Target, a PadR family transcriptional regulator from Streptomyces: MTTEATDEEPPAAWLRGVIELAAAAVLAEGDRHGYAVAQRLNEAGFGRLRGGVLYPVLARLESEGVLSSTWAAGEGGPGRKVYTLTADGERWLASQNARWGRFAARMDQLLSSTVEEGRTR

Starting design, a 70-residue minibinder: GPPPYTAAQLERVKATVRRVYRKRGAPEAEITDAYLSRIAREILYVAAADPGFSPDMPDEELEDFIFLMV

The two are predicted to dock like this:
């Protein structure tokens, strides 16, 4: 008996290839601190990202100007870094989104061919 | 009942939070021991529900986790 509608985590290798795009897409929805980005990605079905995986991505996107951050003041201290998608980041994301659409379509076509050949074999 | 962490675990998380704040350029005057104690406790309580967290995880992994939390 198969479990219906079970979300599966993507293969780690696939996630590594798309994590920058996914993180930026989450931040296009609104500003968030890092753990909230991880939580939103988990809700989207990408699994529980470890800090060692996600933090370097956020840091690199910030260093490249795709993201900026500010300290959201805490009670008597620095609080938490809140990330924001910059204007340059919005343009970058729009470009990457278009490129992803073409990449995904090519992969779908290739995989459909392979599945059909597997069925006839 | 007792908190879900030991005094040694709390001090380790506090030290890690201090290092992370300094590496990320938080205002030094705001990195006080009282604040570090409060945020470290909050982190330990929130992280208790996270299967990827252990208060005894290696220093590098703990620091990476803390980078996301603050």
């Amino acid at each position: 008996m198969t479990t219906e509608a079970t979300d599966e985590e993507p293969p780690a290798a696939w996630l590594r290839g798309v994590i920058e795009l996914a993180a930026a897409a989450v931040l296009a929805e609104g500003d968030r601190h890092g753990y909230a980005v991880a939580q939103r990605l988990n809700e989207a079905g990408f699994g529980r990202l470890r800090g060692g995986v996600l933090y370097p991505v956020l840091a690199r996107l910030e260093s490249e100007g795709v993201l900026s951050s500010t300290w959201a003041a805490g009670e008597g201290g620095p609080g938490r870094k809140v990330y924001t998608l910059t204007a340059d980041g919005e343009r970058w994301l729009a470009s990457q989104n278009a490129r992803w659409g073409r990449f995904a379509a090519r992969m779908d076509q290739l995989l459909s061919s392979t599945v059909e050949e597997g069925r006839t074999r | 009942g007792p908190p879900p962490y030991t005094a040694a675990q709390l001090e380790r998380v506090k030290a890690t939070v201090r290092r992370v704040y300094r590496k990320r350029g938080a205002p030094e005057a705001e990195i006080t021991d009282a604040y570090l104690s409060r945020i470290a406790r909050e982190i330990l309580y929130v992280a208790a529900a996270d299967p990827g967290f252990s208060p005894d995880m290696p220093d590098e992994e703990l620091e990476d986790f803390i980078f996301l939390m603050v």

The site comprised a helical surface of the target, including Y35 and G51 to Y55, and a glycine-rich loop flanked by the strand residues W71, R80 and K81. The binder's third helix lay against the helical surface, while its Y21, A26 and Y35 gathered around target P78. All structures and effects were obtained by computation, and none was measured experimentally.

## Mutant 1

Replacing A with V at position 26, Y with D at 35 and F with Y at 67 gave a large predicted loss. No reliable pose emerged, so contacts could not be compared. The most drastic replacement was in the second helix, where binder Y35 had covered target G76 to P78 and hydrogen-bonded to the G79 backbone.

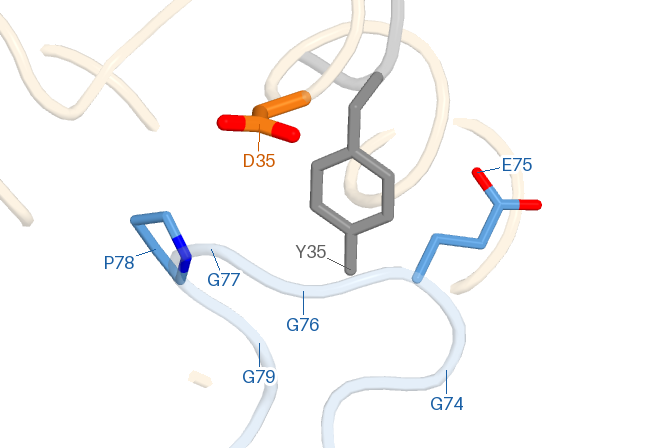
Y to D at position 35 beside target G74 to G79, with the old side chain gray, the new one orange and target residues blue. Here and below, any dashes link polar atoms that lie close in one sampled model; the description keeps to bonds found in a majority of the models.

## Mutant 2

With G to I at position 25 and Y to K at 35, the mutant scored far below the parent sequence, again without a dependable pose. Binder G25 had made no lasting contact, so loss of the aromatic ring was a plausible cause, although removing a loop glycine could also have strained the fold.

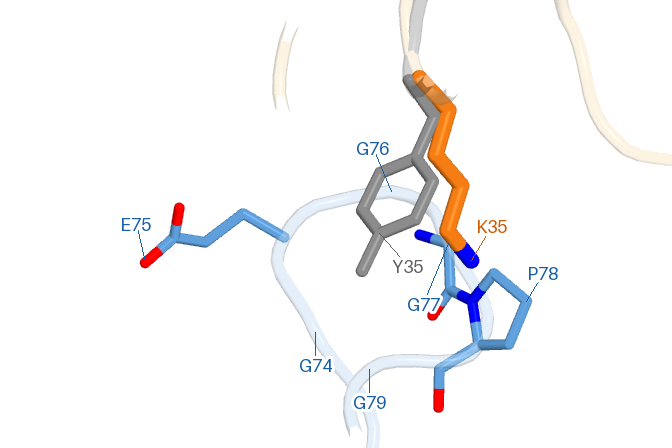
Y to K at position 35, overlaid on the earlier design's pose, near target G74 to G79.

## Mutant 3

Computed binding went up with A to V at position 26, A to R at 49 and D to A at 64. Binder V26 kept the contacts with target W71 and P78, offering more nonpolar surface, while R49 made no stable contact. Binder D64 had rested against target G51 and G52, and alanine retained G51, perhaps avoiding the cost of burying a carboxylate. Binder V46 also gained contact with target Y35. The individual contributions were not separable, and all three replacements entered the parent sequence.

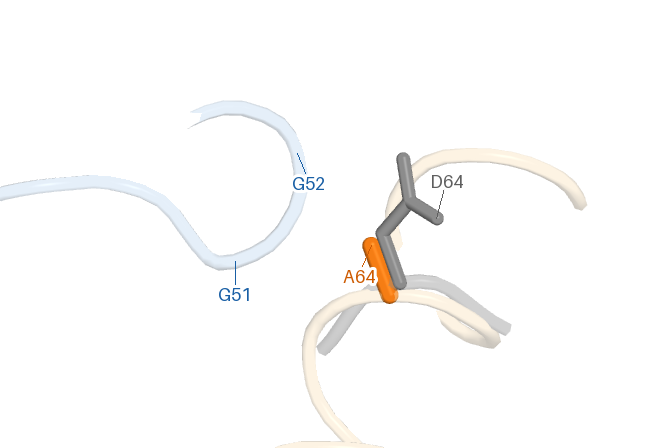
D to A at position 64, next to target G51 and G52.

## Mutant 4

R to F at position 24 and G to L at 52 produced a predicted gain. In the first helix, binder R24 had touched target W71 and K81, putting two positive charges close together. Phenylalanine kept both contacts, removed that likely repulsion and reached target Y55. Binder L52 lay against target R48 and R50, whereas the loop glycine had only grazed R48. Either replacement could have helped, and both were carried forward.

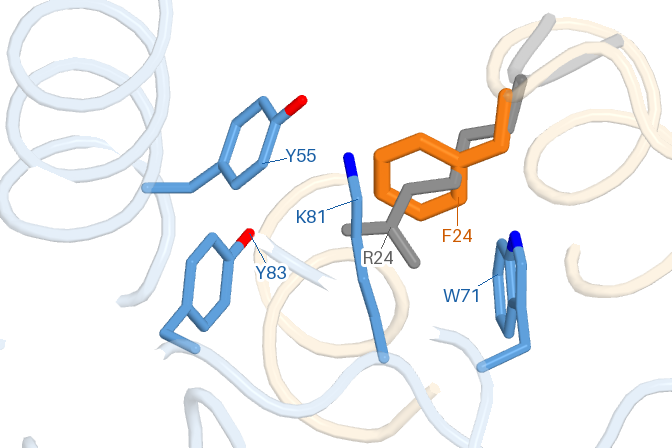
R to F at position 24, among target Y55, W71, K81 and Y83.

## Mutant 5

The mutant with F to D at position 24 and V to I at 70 scored below the parent sequence. Binder D24 formed a salt bridge with target K81 and still touched W71, but lost Y55. Position 70 remained peripheral. The result suggested that aromatic packing suited this patch better than charge pairing.

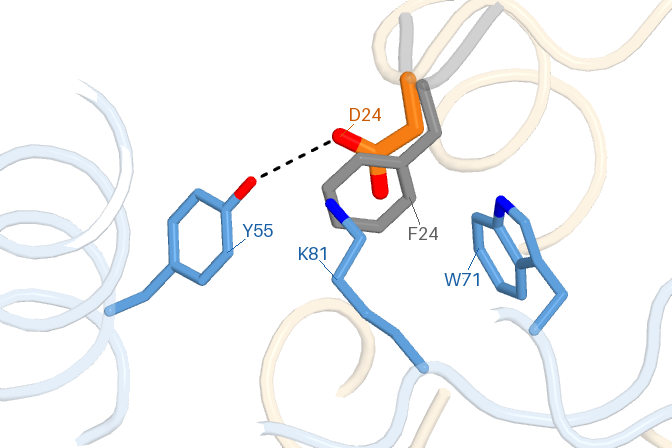
F to D at position 24, with target Y55, W71 and K81.

## Mutant 6

Y to D at position 35 and V to T at 46 sent computed binding sharply down. Binder Y35 had spanned target E75 to P78 and bonded to G79, whereas aspartate only brushed G77 and P78. A flat ring can cover exposed glycine backbone and stack on proline, which a short, charged side chain does poorly. Binder T46 preserved the contact with target Y35.

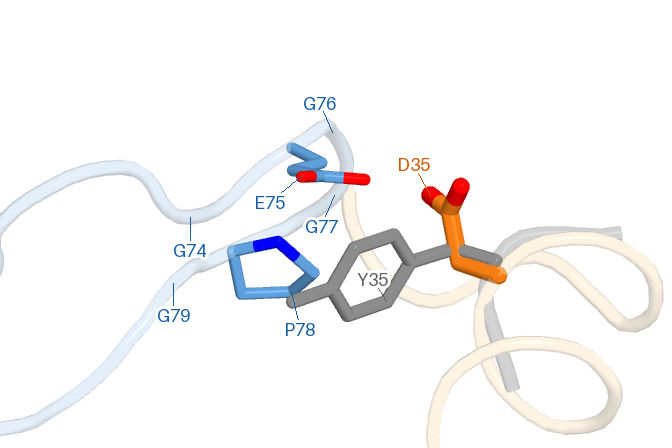
Y to D at position 35, facing target G74 to G79.

## Mutant 7

A large predicted loss followed Y to D at position 35 with F to Y at 67. Binder Y67 rested on target Y55 as phenylalanine had. Binder D35 hardly reached the target loop, and nearby binder R38 lost its hydrogen bond to the target E75 backbone, pointing again to position 35.

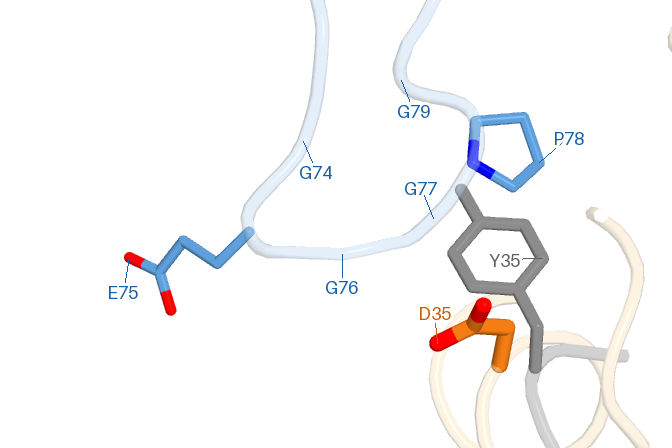
Y to D at position 35, alongside the target loop from G74 to G79.

## Mutant 8

E to A at position 30 and F to Y at 67 left computed binding essentially unchanged. Both residues at binder position 30 only skimmed target G76 to P78, and Y67 stayed on target Y55. A new salt bridge from binder E42 to target R80 brought no net benefit, and the parent sequence was retained.

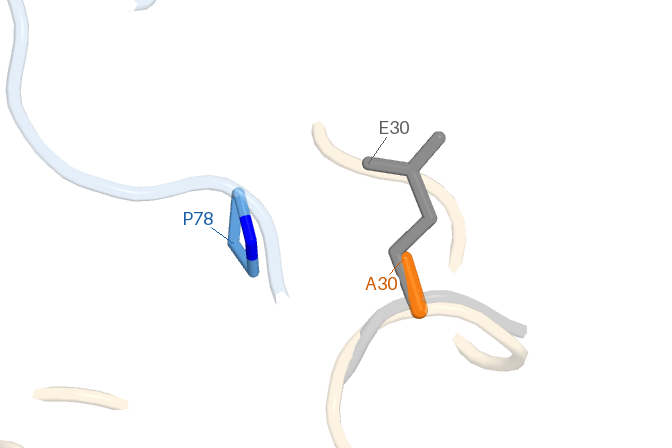
E to A at position 30, near target P78.

## Mutant 9

The combination of V to T at position 46 and F to Y at 67 scored level with the parent sequence and was not adopted. Each replacement introduced a hydroxyl while keeping a similar shape and the same partner, target Y35 and Y55 respectively. Their tolerance here implicated binder D35 in the losses of mutants 6 and 7.

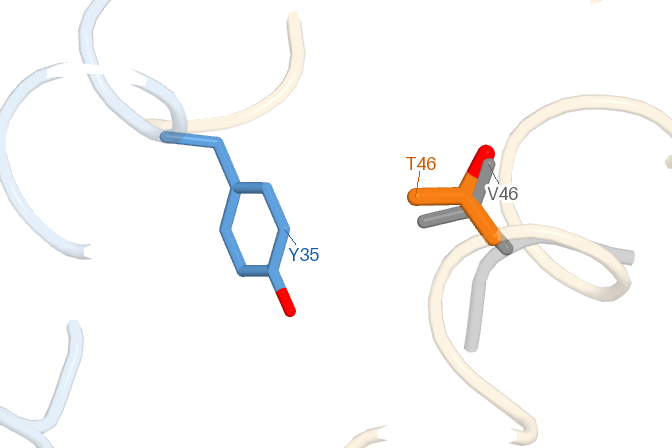
V to T at position 46, against target Y35.

## Mutant 10

Computed binding fell steeply with I to P at position 39 and L to I at 68. Binder L68 had nestled among target G34, G51, L54 and Y55. Isoleucine, which branches closer to the backbone, lost L54 and touched target Y35 instead. Binder P39 contacted target P78 but may have distorted the second helix, and binder Y21 lost its bond to target G79. Either replacement could have been responsible.

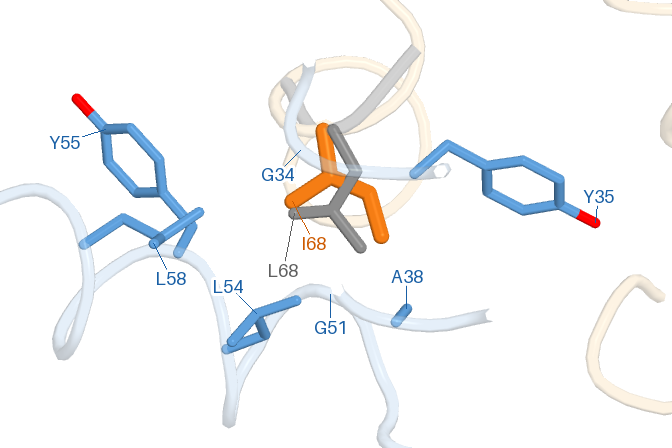
L to I at position 68, surrounded by target G34, Y35, G51, L54 and Y55.

## Mutant 11

V to Y at position 26 and F to N at 65 resulted in a predicted loss. The bulkier binder Y26 kept target P78 but lost W71. Binder N65 exchanged packing on target Y35 for a hydrogen bond to the G51 backbone. Both positions thus gave up contact with an aromatic residue, for which the new bond apparently did not compensate.

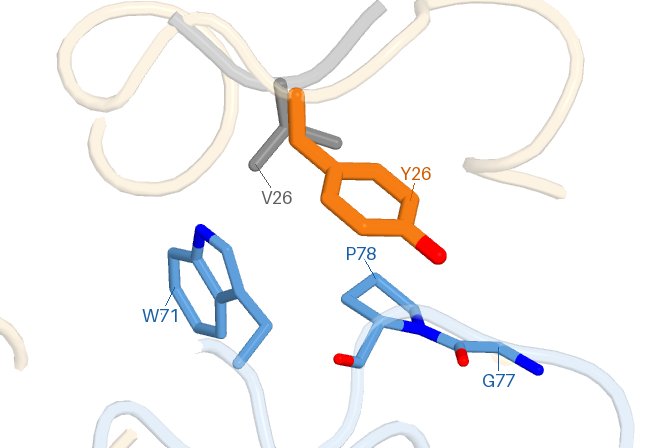
V to Y at position 26, near target W71, G77 and P78.

## Mutant 12

With Y to D at position 35, I to M at 39 and F to Y at 67, the mutant scored below the parent sequence. Binder D35 packed only against target G77, but M39 reached G79 and R80, where isoleucine had scarcely touched R80. Methionine was the sole difference from mutant 7, which fared worse, so its longer reach probably restored part of the missing coverage.

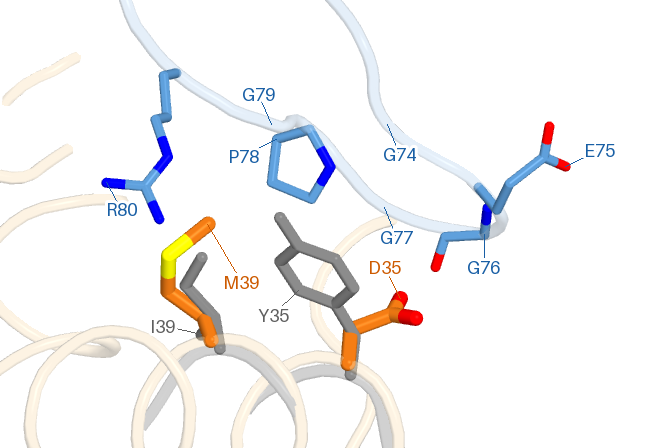
Y to D at position 35 and I to M at 39, along target G74 to R80.

## Mutant 13

No appreciable change in computed binding came from R to S at position 38 and I to W at 39. Serine lost the hydrogen bond to the target E75 backbone, while tryptophan settled against target R80. The effects may have canceled or both been small. The parent sequence stayed in place.

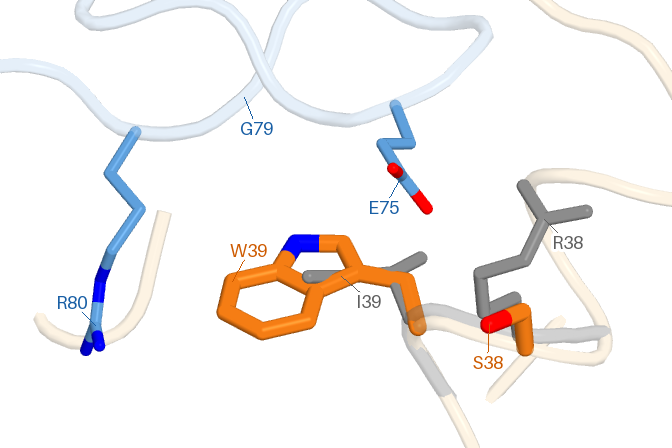
R to S at position 38 and I to W at 39, with target E75, G79 and R80.

## Mutant 14

G to S at position 1, A to E at 29 and Y to D at 35 caused a large predicted loss. Binder positions 1 and 29 made no persistent target contact before or after. The likely cause was binder D35, which only grazed target G76 to P78 and lacked the bond to G79.

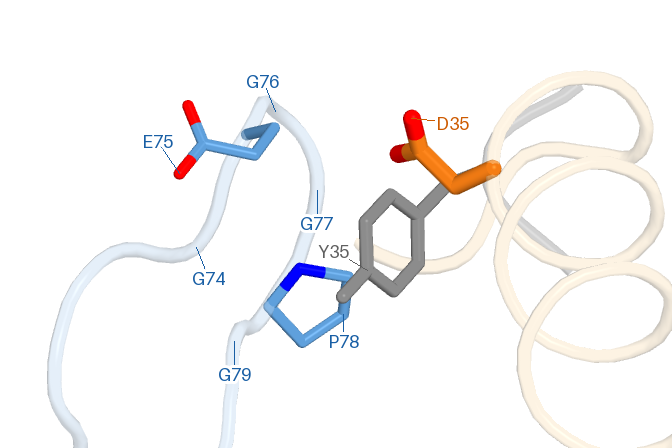
Y to D at position 35, opposite target G74 to G79.

## Mutant 15

Computed binding went down with Y to M at position 21 and M to Y at 69. Binder M21 still lay on target W71 and P78 but lacked tyrosine's hydrogen bond to the G79 backbone. Binder Y69 kept the methionine's contacts and added packing on target R80. Binder Y35 also lost its bond to G79, suggesting that one or both replacements had unsettled the hold on the loop.

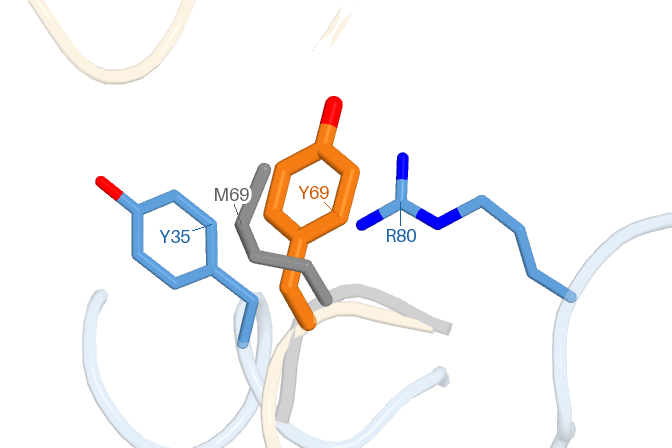
M to Y at position 69, with target Y35 and R80.

## Mutant 16

The mutant carrying F to W at position 24 and L to Q at 68 scored far below the parent sequence. Binder W24 retained its partners and added a hydrogen bond to target Y55. Binder Q68 kept its backbone bond to target Y35 but lost packing on G34, L54 and Y55, making a polar amide in this largely nonpolar pocket the likelier cause.

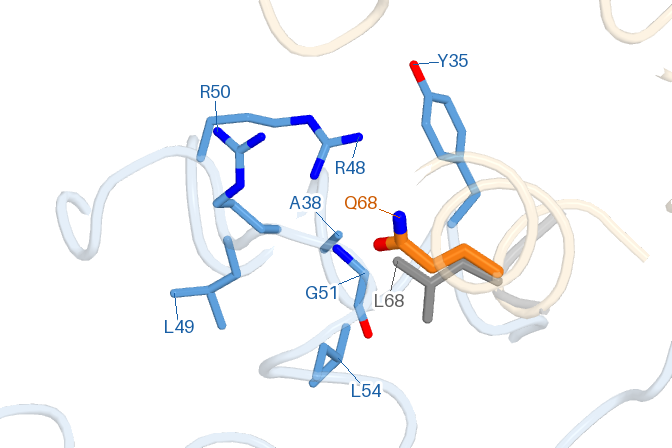
L to Q at position 68, near target Y35, R50, G51 and L54.

## Mutant 17

E to N at position 30 and L to N at 68 gave a large predicted loss. Binder position 30 stayed marginal. Binder N68 kept the backbone bond to target Y35 but packed only on G34, so the shorter, polar side chain probably left the pocket poorly filled.

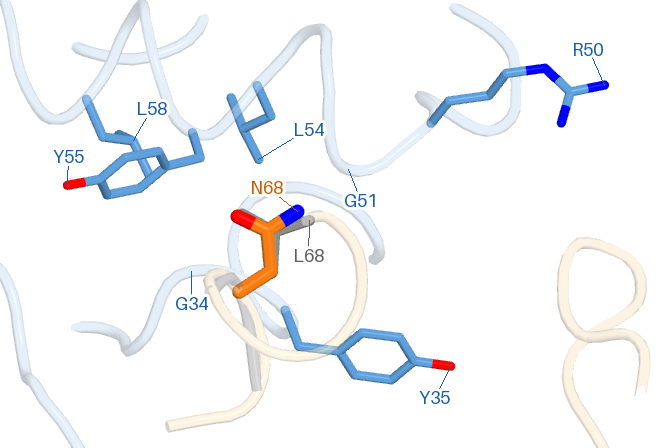
L to N at position 68, among target G34, Y35, G51, L54 and Y55.

## Final design and target preferences

Mutant 4 was the best overall, with a confidently modelled interface and predicted binding far above the starting design. It combined F24, V26, R49, L52 and A64.

Final sequence: GPPPYTAAQLERVKATVRRVYRKFGVPEAEITDAYLSRIAREILYVAARDPLFSPDMPDEELEAFIFLMV

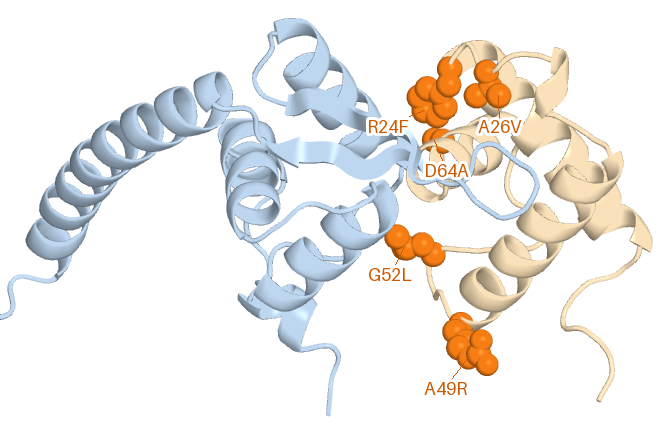
The final complex, with the target pale blue, the binder pale orange and side chains that differ from the start as orange spheres.

The predictions favored two main anchors: binder Y35 across the target's glycine-rich loop, and binder L68 in the pocket formed by target G34, G51, L54 and Y55. Every mutant that replaced either scored lower, although always alongside other replacements.

Around these anchors, the favored binder had an uncharged aromatic at 24 against target Y55, W71 and K81, a tyrosine at 21 bonding to target G79, and a compact nonpolar residue at 26 on target W71 and P78. It also had leucine at 52 against target R48 and R50, alanine at 64 against target G51, and F65 and M69 on target Y35. Binder positions 30, 46 and 67 tolerated modest changes.

The predictions argued against charge at binder positions 24 and 35, polar residues at 68 and possibly proline in the second helix. New salt bridges or hydrogen bonds generally did not make up for lost nonpolar packing.